The target was a DUF559 domain-containing protein from Actinomycetes, with the sequence: MREPVTFRGIRVTSAVDTFLDCARLLDLVDLVVLGDSLVKKKRTTPADLVAACEAASGRGARRAREAAALVRAGVDSGMETRARLLRVLAGLPELETDIRFYDDEGNLLRRLDAGDRSTRTAVEYDGRQHIDRQESWEADIERREEFEDEEWRIVSLVSKDIFVTPGKTVERLRRIFRKRGISVGSPRDDWCRHFPGRD

The starting design was a 76-residue minibinder: SDLRALLRLLDEAERGDVDPADVIMAIAERIRDRDPRVQRRAQRLIKSLIVRLDSPGQREGLRELKAFFRRAVEEE

The site included target strands carrying Phe7, Ile10, Arg11 and Val12, loops bearing Arg8, Thr13 and Arg43, and a helical surface with Thr18, Leu25, Val33 and Leu34. The binder's first helix lay against the strands, its second reached from Thr13 to Leu34, and its third met Leu25, Leu26 and Val33. All structures and outcomes here were computed, and none was measured.

The first design changed glutamine 43 to histidine, which was predicted to stabilize the complex. Both side chains rested against target Leu25 from the third helix. The flat ring may have suited the leucine better, though the contacts showed no clear gain. This design became the incumbent, the best so far and the basis for further substitutions.

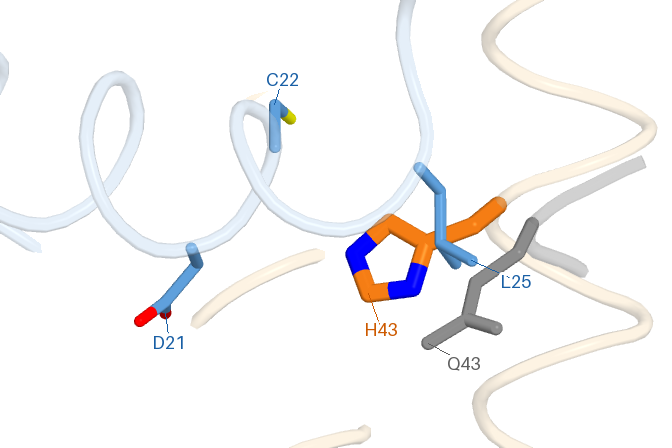
Glutamine 43 (gray) to histidine (orange), with target Asp21, Cys22 and Leu25 in blue. These views use one predicted model apiece and draw its polar contacts as dashes; some don't hold up in repeat predictions, and the text doesn't count them.

With glutamate 12 to alanine and isoleucine 24 to asparagine, the modelled interaction got much weaker than the incumbent's. The first helix lost its salt bridge to target Arg8, and the second lost its hydrophobic contact with target Leu34. Either loss could have been responsible, and both substitutions were dropped.

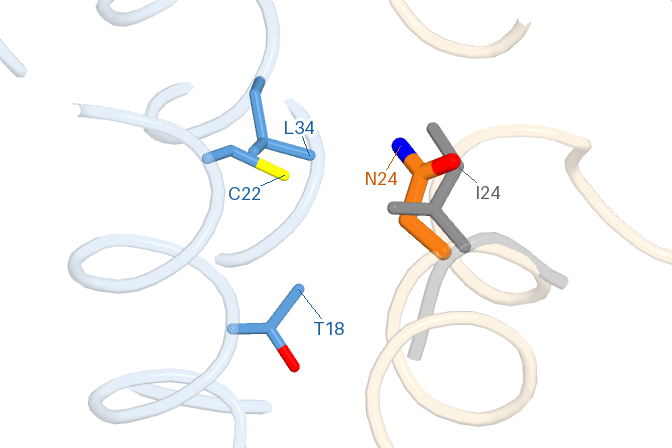
Isoleucine 24 to asparagine, near target Thr18, Cys22 and Leu34.

Aspartate 22 to glutamate, paired with leucine 53 to methionine, was predicted to boost binding. In the second helix, the longer acid kept its contact with target Phe7 and its salt bridge to Arg43, and now also lay along Lys41 and Arg43. The loop methionine only grazed target Val33 and Ser37. Glutamate's reach offered a plausible explanation, but neither substitution was tested alone. Both entered the incumbent.

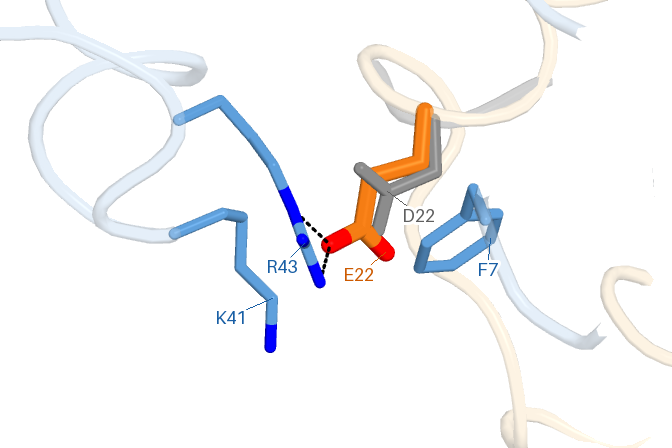
Aspartate 22 to glutamate, beside target Phe7, Lys41 and Arg43.

The next design combined alanine 5 to leucine, leucine 9 to alanine, alanine 21 to phenylalanine and glutamate 29 to valine. It was predicted to be very damaging and was discarded. Binder Leu5 sat more snugly against target Ile10, but Ala9 no longer reached Phe7. In the second helix, Phe21 exchanged target Leu38 for Leu34, while Val29 stayed in contact but gave up the salt bridge to Arg11 and the hydrogen bonds to Thr13. Both hydrophobic and polar losses may have contributed.

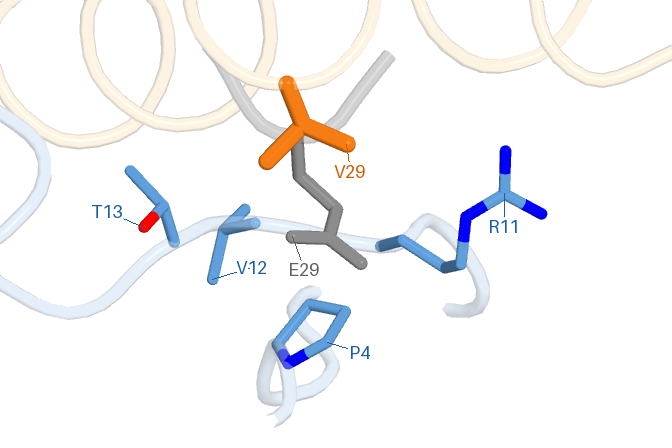
Glutamate 29 to valine, with target Pro4, Arg11, Val12 and Thr13.

Changing aspartate 2 to proline was predicted to be harmless but no improvement, so the incumbent stayed. A salt bridge from the start of the first helix to target Arg11 disappeared. It was apparently dispensable, perhaps because binder Glu29 paired with the same arginine.

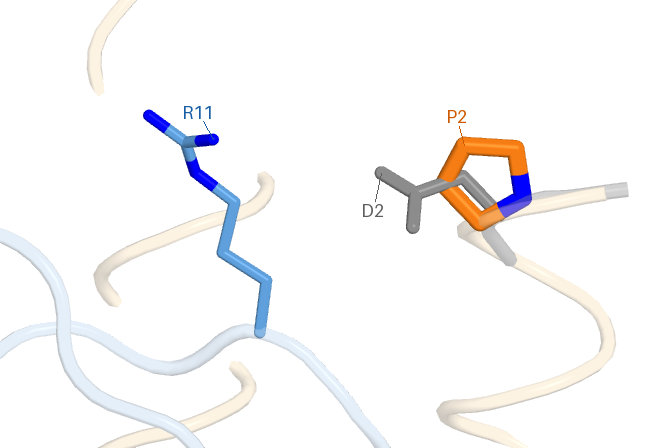
Aspartate 2 to proline, next to target Arg11.

Methionine 25 to glutamate and isoleucine 46 to serine were together predicted to destabilize the complex severely. The binder could not be placed reliably, so its new contacts were unknown. In the incumbent, Met25 reached from the second helix into a pocket of target Val12, Ser14, Ala15, Thr18, Leu38 and Arg43, whereas Ile46 on the third merely brushed target Cys22. Burying a charge in that pocket was probably costly, although the serine may also have disturbed the binder's fold. Neither was kept.

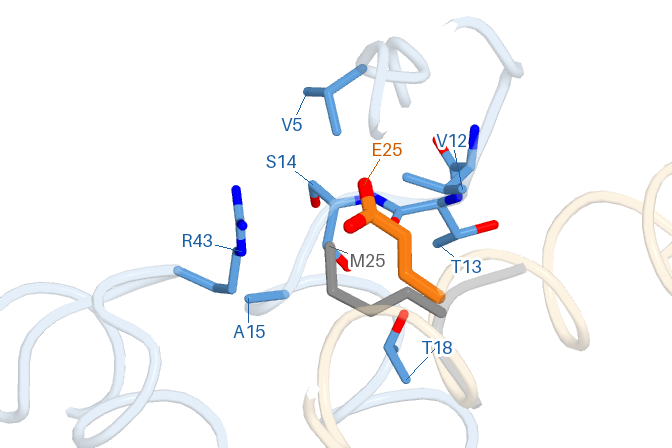
Methionine 25 to glutamate, laid onto the earlier design's pose among target residues including Val12, Ala15, Thr18 and Arg43.

A design with glutamate 12 to aspartate, glutamate 22 to lysine, glutamate 29 to arginine and arginine 30 to valine was predicted to diminish binding. Binder Asp12 still paired with target Arg8, but Lys22 and Arg29 put positive charges beside target Arg43 and Arg11, where salt bridges had been. Binder Val30 also lost the hydrogen bond to the backbone of Arg11. Charge repulsion was a likely contributor, and the incumbent stood.

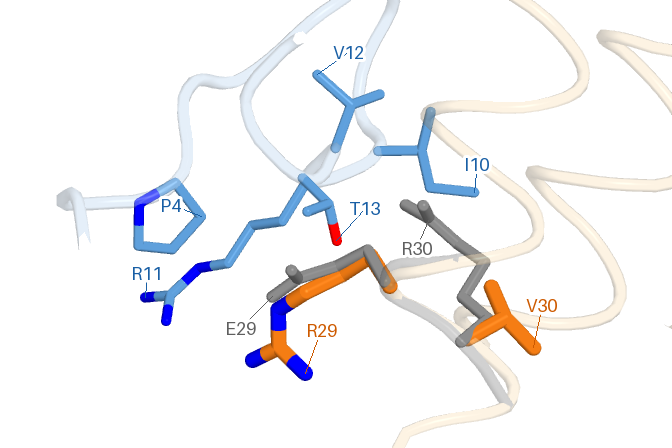
Glutamate 29 to arginine and arginine 30 to valine, facing target Ile10, Arg11, Val12 and Thr13.

Returning glutamate 22 to aspartate while changing alanine 28 to asparagine left the modelled interaction about as strong as before. The shorter acid retained its salt bridge to target Arg43 but lost touch with Lys41. On the second helix, Asn28 added hydrogen bonds to target Thr13 and Asp21 and a contact with Thr18. The effects may have cancelled, or both may have been small. The design was not adopted.

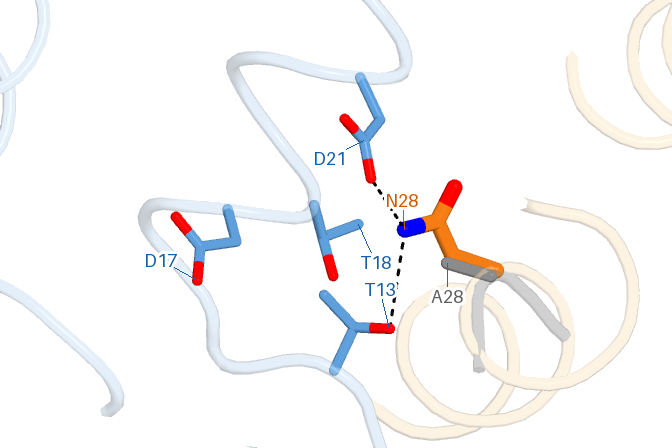
Alanine 28 to asparagine, among target Thr13, Asp17, Thr18 and Asp21.

Aspartate 2 to glutamate, alanine 28 to leucine, glutamate 29 to glycine and aspartate 54 to glycine were predicted to be tolerated as a set, without displacing the incumbent. Both salt bridges to target Arg11 vanished, as did the hydrogen bonds from binder position 29 to Thr13 and from loop position 54 to Gly78. Meanwhile, binder Leu28 met target Thr18 and Asp21, Val51 gained a backbone hydrogen bond to target Arg82, and Met53 settled against target Val33. These gains may have offset the losses.

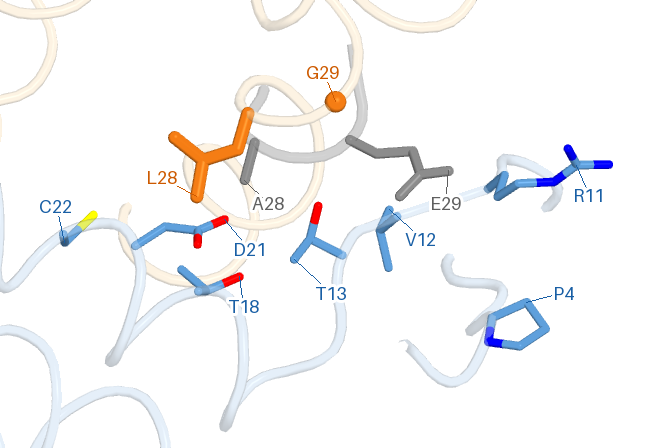
Glutamate 29 to glycine and alanine 28 to leucine, with target residues including Arg11, Thr13, Thr18 and Asp21.

After aspartate 19 to glutamine, glutamate 22 to glutamine, methionine 25 to asparagine and glutamate 29 to alanine, the modelled interaction got far weaker. The binder shifted on the target. Its Asn25 bonded to target Thr13 and Asp21 instead of filling the methionine's pocket, loop residue Gln19 lacked the hydrogen bond to target Ser37, and positions 22 and 29 lost their salt bridges. Removing the hydrophobic anchor along with nearby acids probably left too little to hold the pose. Nothing was carried forward.

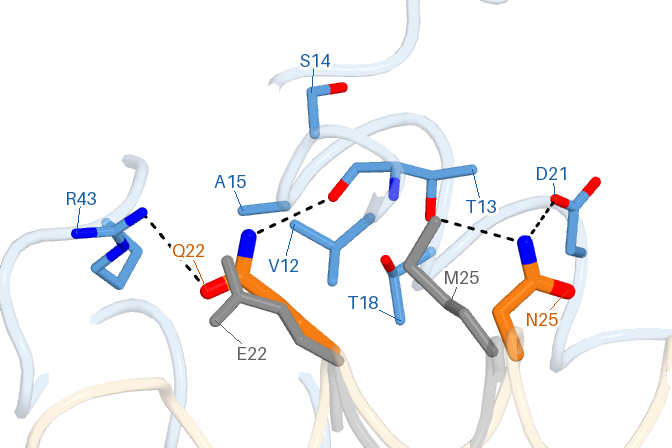
Methionine 25 to asparagine and glutamate 22 to glutamine near target Thr13, Asp21 and Arg43, with the old binder laid onto the new pose.

Serine 55 to threonine made no appreciable difference to predicted binding. Neither side chain at this loop position made lasting contact with the target, and the incumbent kept its serine.

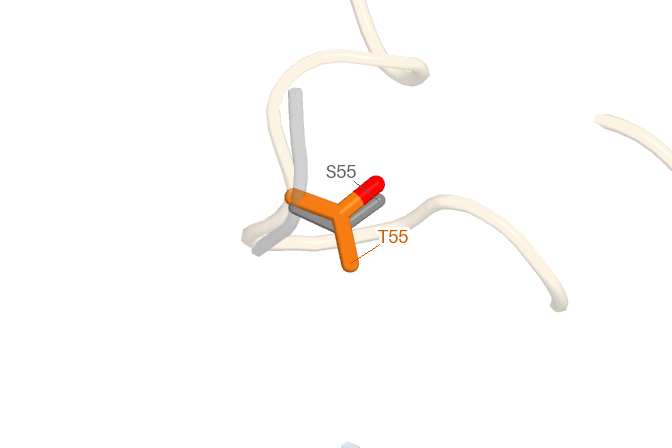
Serine 55 to threonine, with no target residue near enough to draw.

The pairing of leucine 9 to isoleucine with valine 51 to serine was predicted to be neutral and was set aside. On the first helix, Ile9 preserved contacts with target Phe7 and Ile10 and added Arg8, although binder Val18 lost that arginine. On the third, Ser51 only skimmed target Asp30 and Arg82, as valine had. Contacts seemed to be redistributed with little net gain.

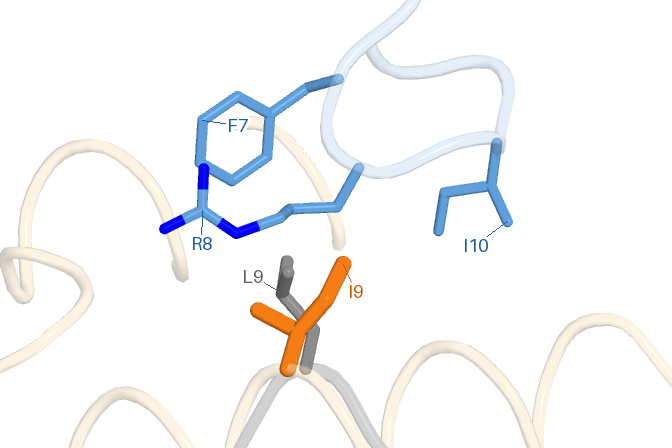
Leucine 9 to isoleucine, against target Phe7, Arg8 and Ile10.

Another design carried glutamate 12 to isoleucine, glutamate 29 to serine, lysine 47 to arginine and aspartate 54 to glutamate, and was predicted to be very harmful. The first three substitutions removed salt bridges to target Arg8, Arg11 and Asp27, respectively. Binder Ser29 also lacked the hydrogen bonds to target Thr13, and Glu54 lost hold of target Ser77 and Gly78. Little appeared to compensate for these scattered polar losses, and the incumbent remained.

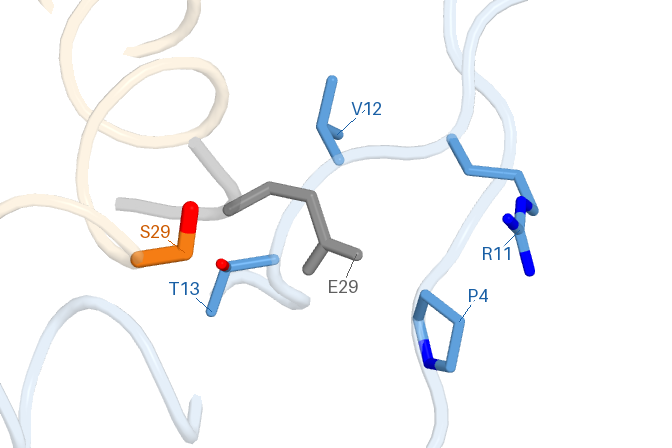
Glutamate 29 to serine, opposite target Pro4, Arg11, Val12 and Thr13.

Leucine 9 to isoleucine, alanine 28 to leucine, isoleucine 50 to valine and aspartate 54 to glycine were jointly predicted to be advantageous, and all entered the incumbent. Binder Ile9 added target Arg8, and Leu28 moved its contact from target Thr13 to Thr18. On the third helix, Val50 gave up target Leu34 but kept Leu26, Asp30 and Val33. Although Gly54 lost the bond to target Gly78, binder Val50 and Val51 made backbone hydrogen bonds to target Arg82, and Met53 closed against target Val33. Glycine may have let this loop settle, since the Val51 and Met53 contacts also appeared in the earlier Gly54 design. This time Glu29 was retained, but no single substitution could be credited.

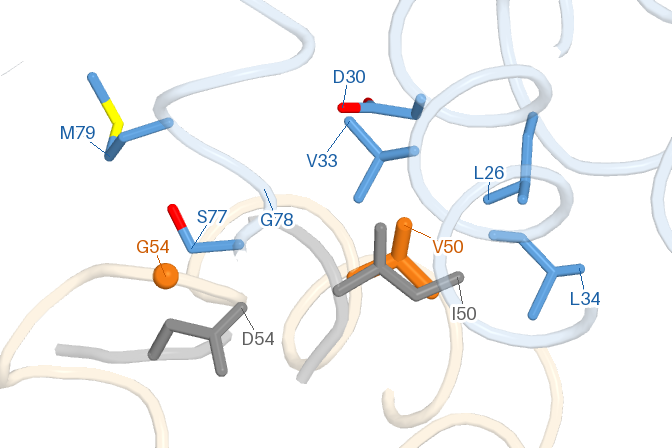
Isoleucine 50 to valine and aspartate 54 to glycine, with target residues including Leu26, Val33, Ser77 and Gly78.

With glutamate 12 to aspartate and aspartate 17 to asparagine, the predicted stability of the complex hardly changed, and the incumbent was retained. Binder Asp12 kept the salt bridge to target Arg8. Loop residue Asn17 kept a backbone hydrogen bond to the same arginine, which evidently did not need a charged side chain.

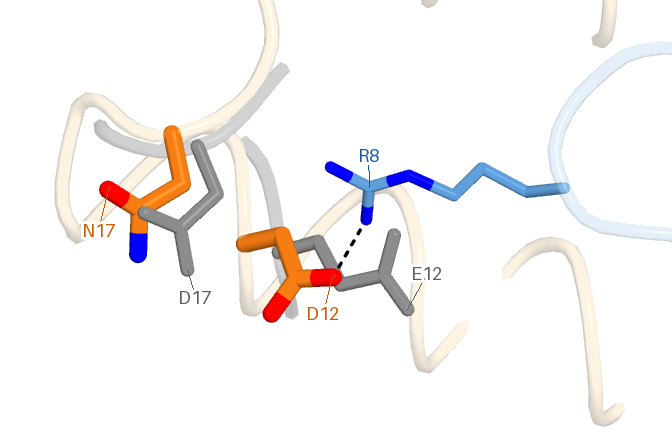
Glutamate 12 to aspartate and aspartate 17 to asparagine, around target Arg8.

The best design overall carried Ile9, Glu22, Leu28, His43, Val50, Met53 and Gly54. Its interface was predicted with confidence, and its modelled interaction was far stronger than the starting design's. Its sequence was: SDLRALLRILDEAERGDVDPAEVIMAILERIRDRDPRVQRRAHRLIKSLVVRMGSPGQREGLRELKAFFRRAVEEE

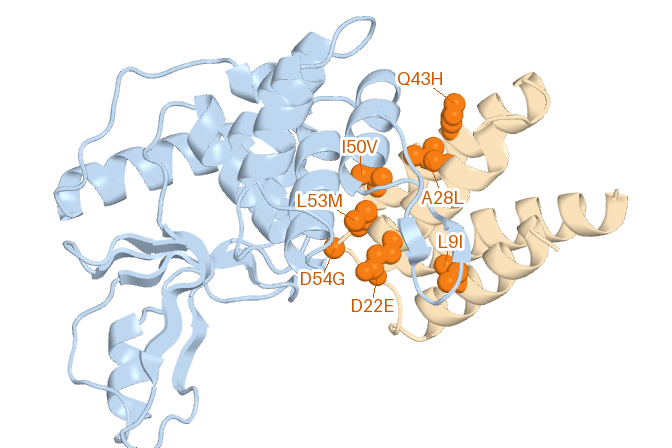
The final complex, with the target in pale blue, the binder in pale orange and the substituted side chains as orange spheres.

The predictions favored a hydrophobic centre flanked by acids facing the target's arginines. Binder Met25 filled the central pocket, supported by leucine or isoleucine at position 9 against target Phe7 and Ile10, and by a branched hydrophobic residue at 50 against target Leu26 and Val33. Either acid served at binder positions 12 and 22, opposite target Arg8 and Arg43. Glutamate suited position 29, where it engaged target Arg11 and Thr13, and its loss was tolerated only in a design that also carried Leu28 and Gly54. Histidine at 43 was the only substitution predicted to help in isolation, while Leu28, Met53 and Gly54 were favored as parts of combinations. Positions 2 and 55 accepted the changes tried. Although the evidence came from combined substitutions, the predictions argued against polar replacements at binder positions 24 and 25, positive charges at 22 and 29, and removing several salt bridges with nothing gained in return.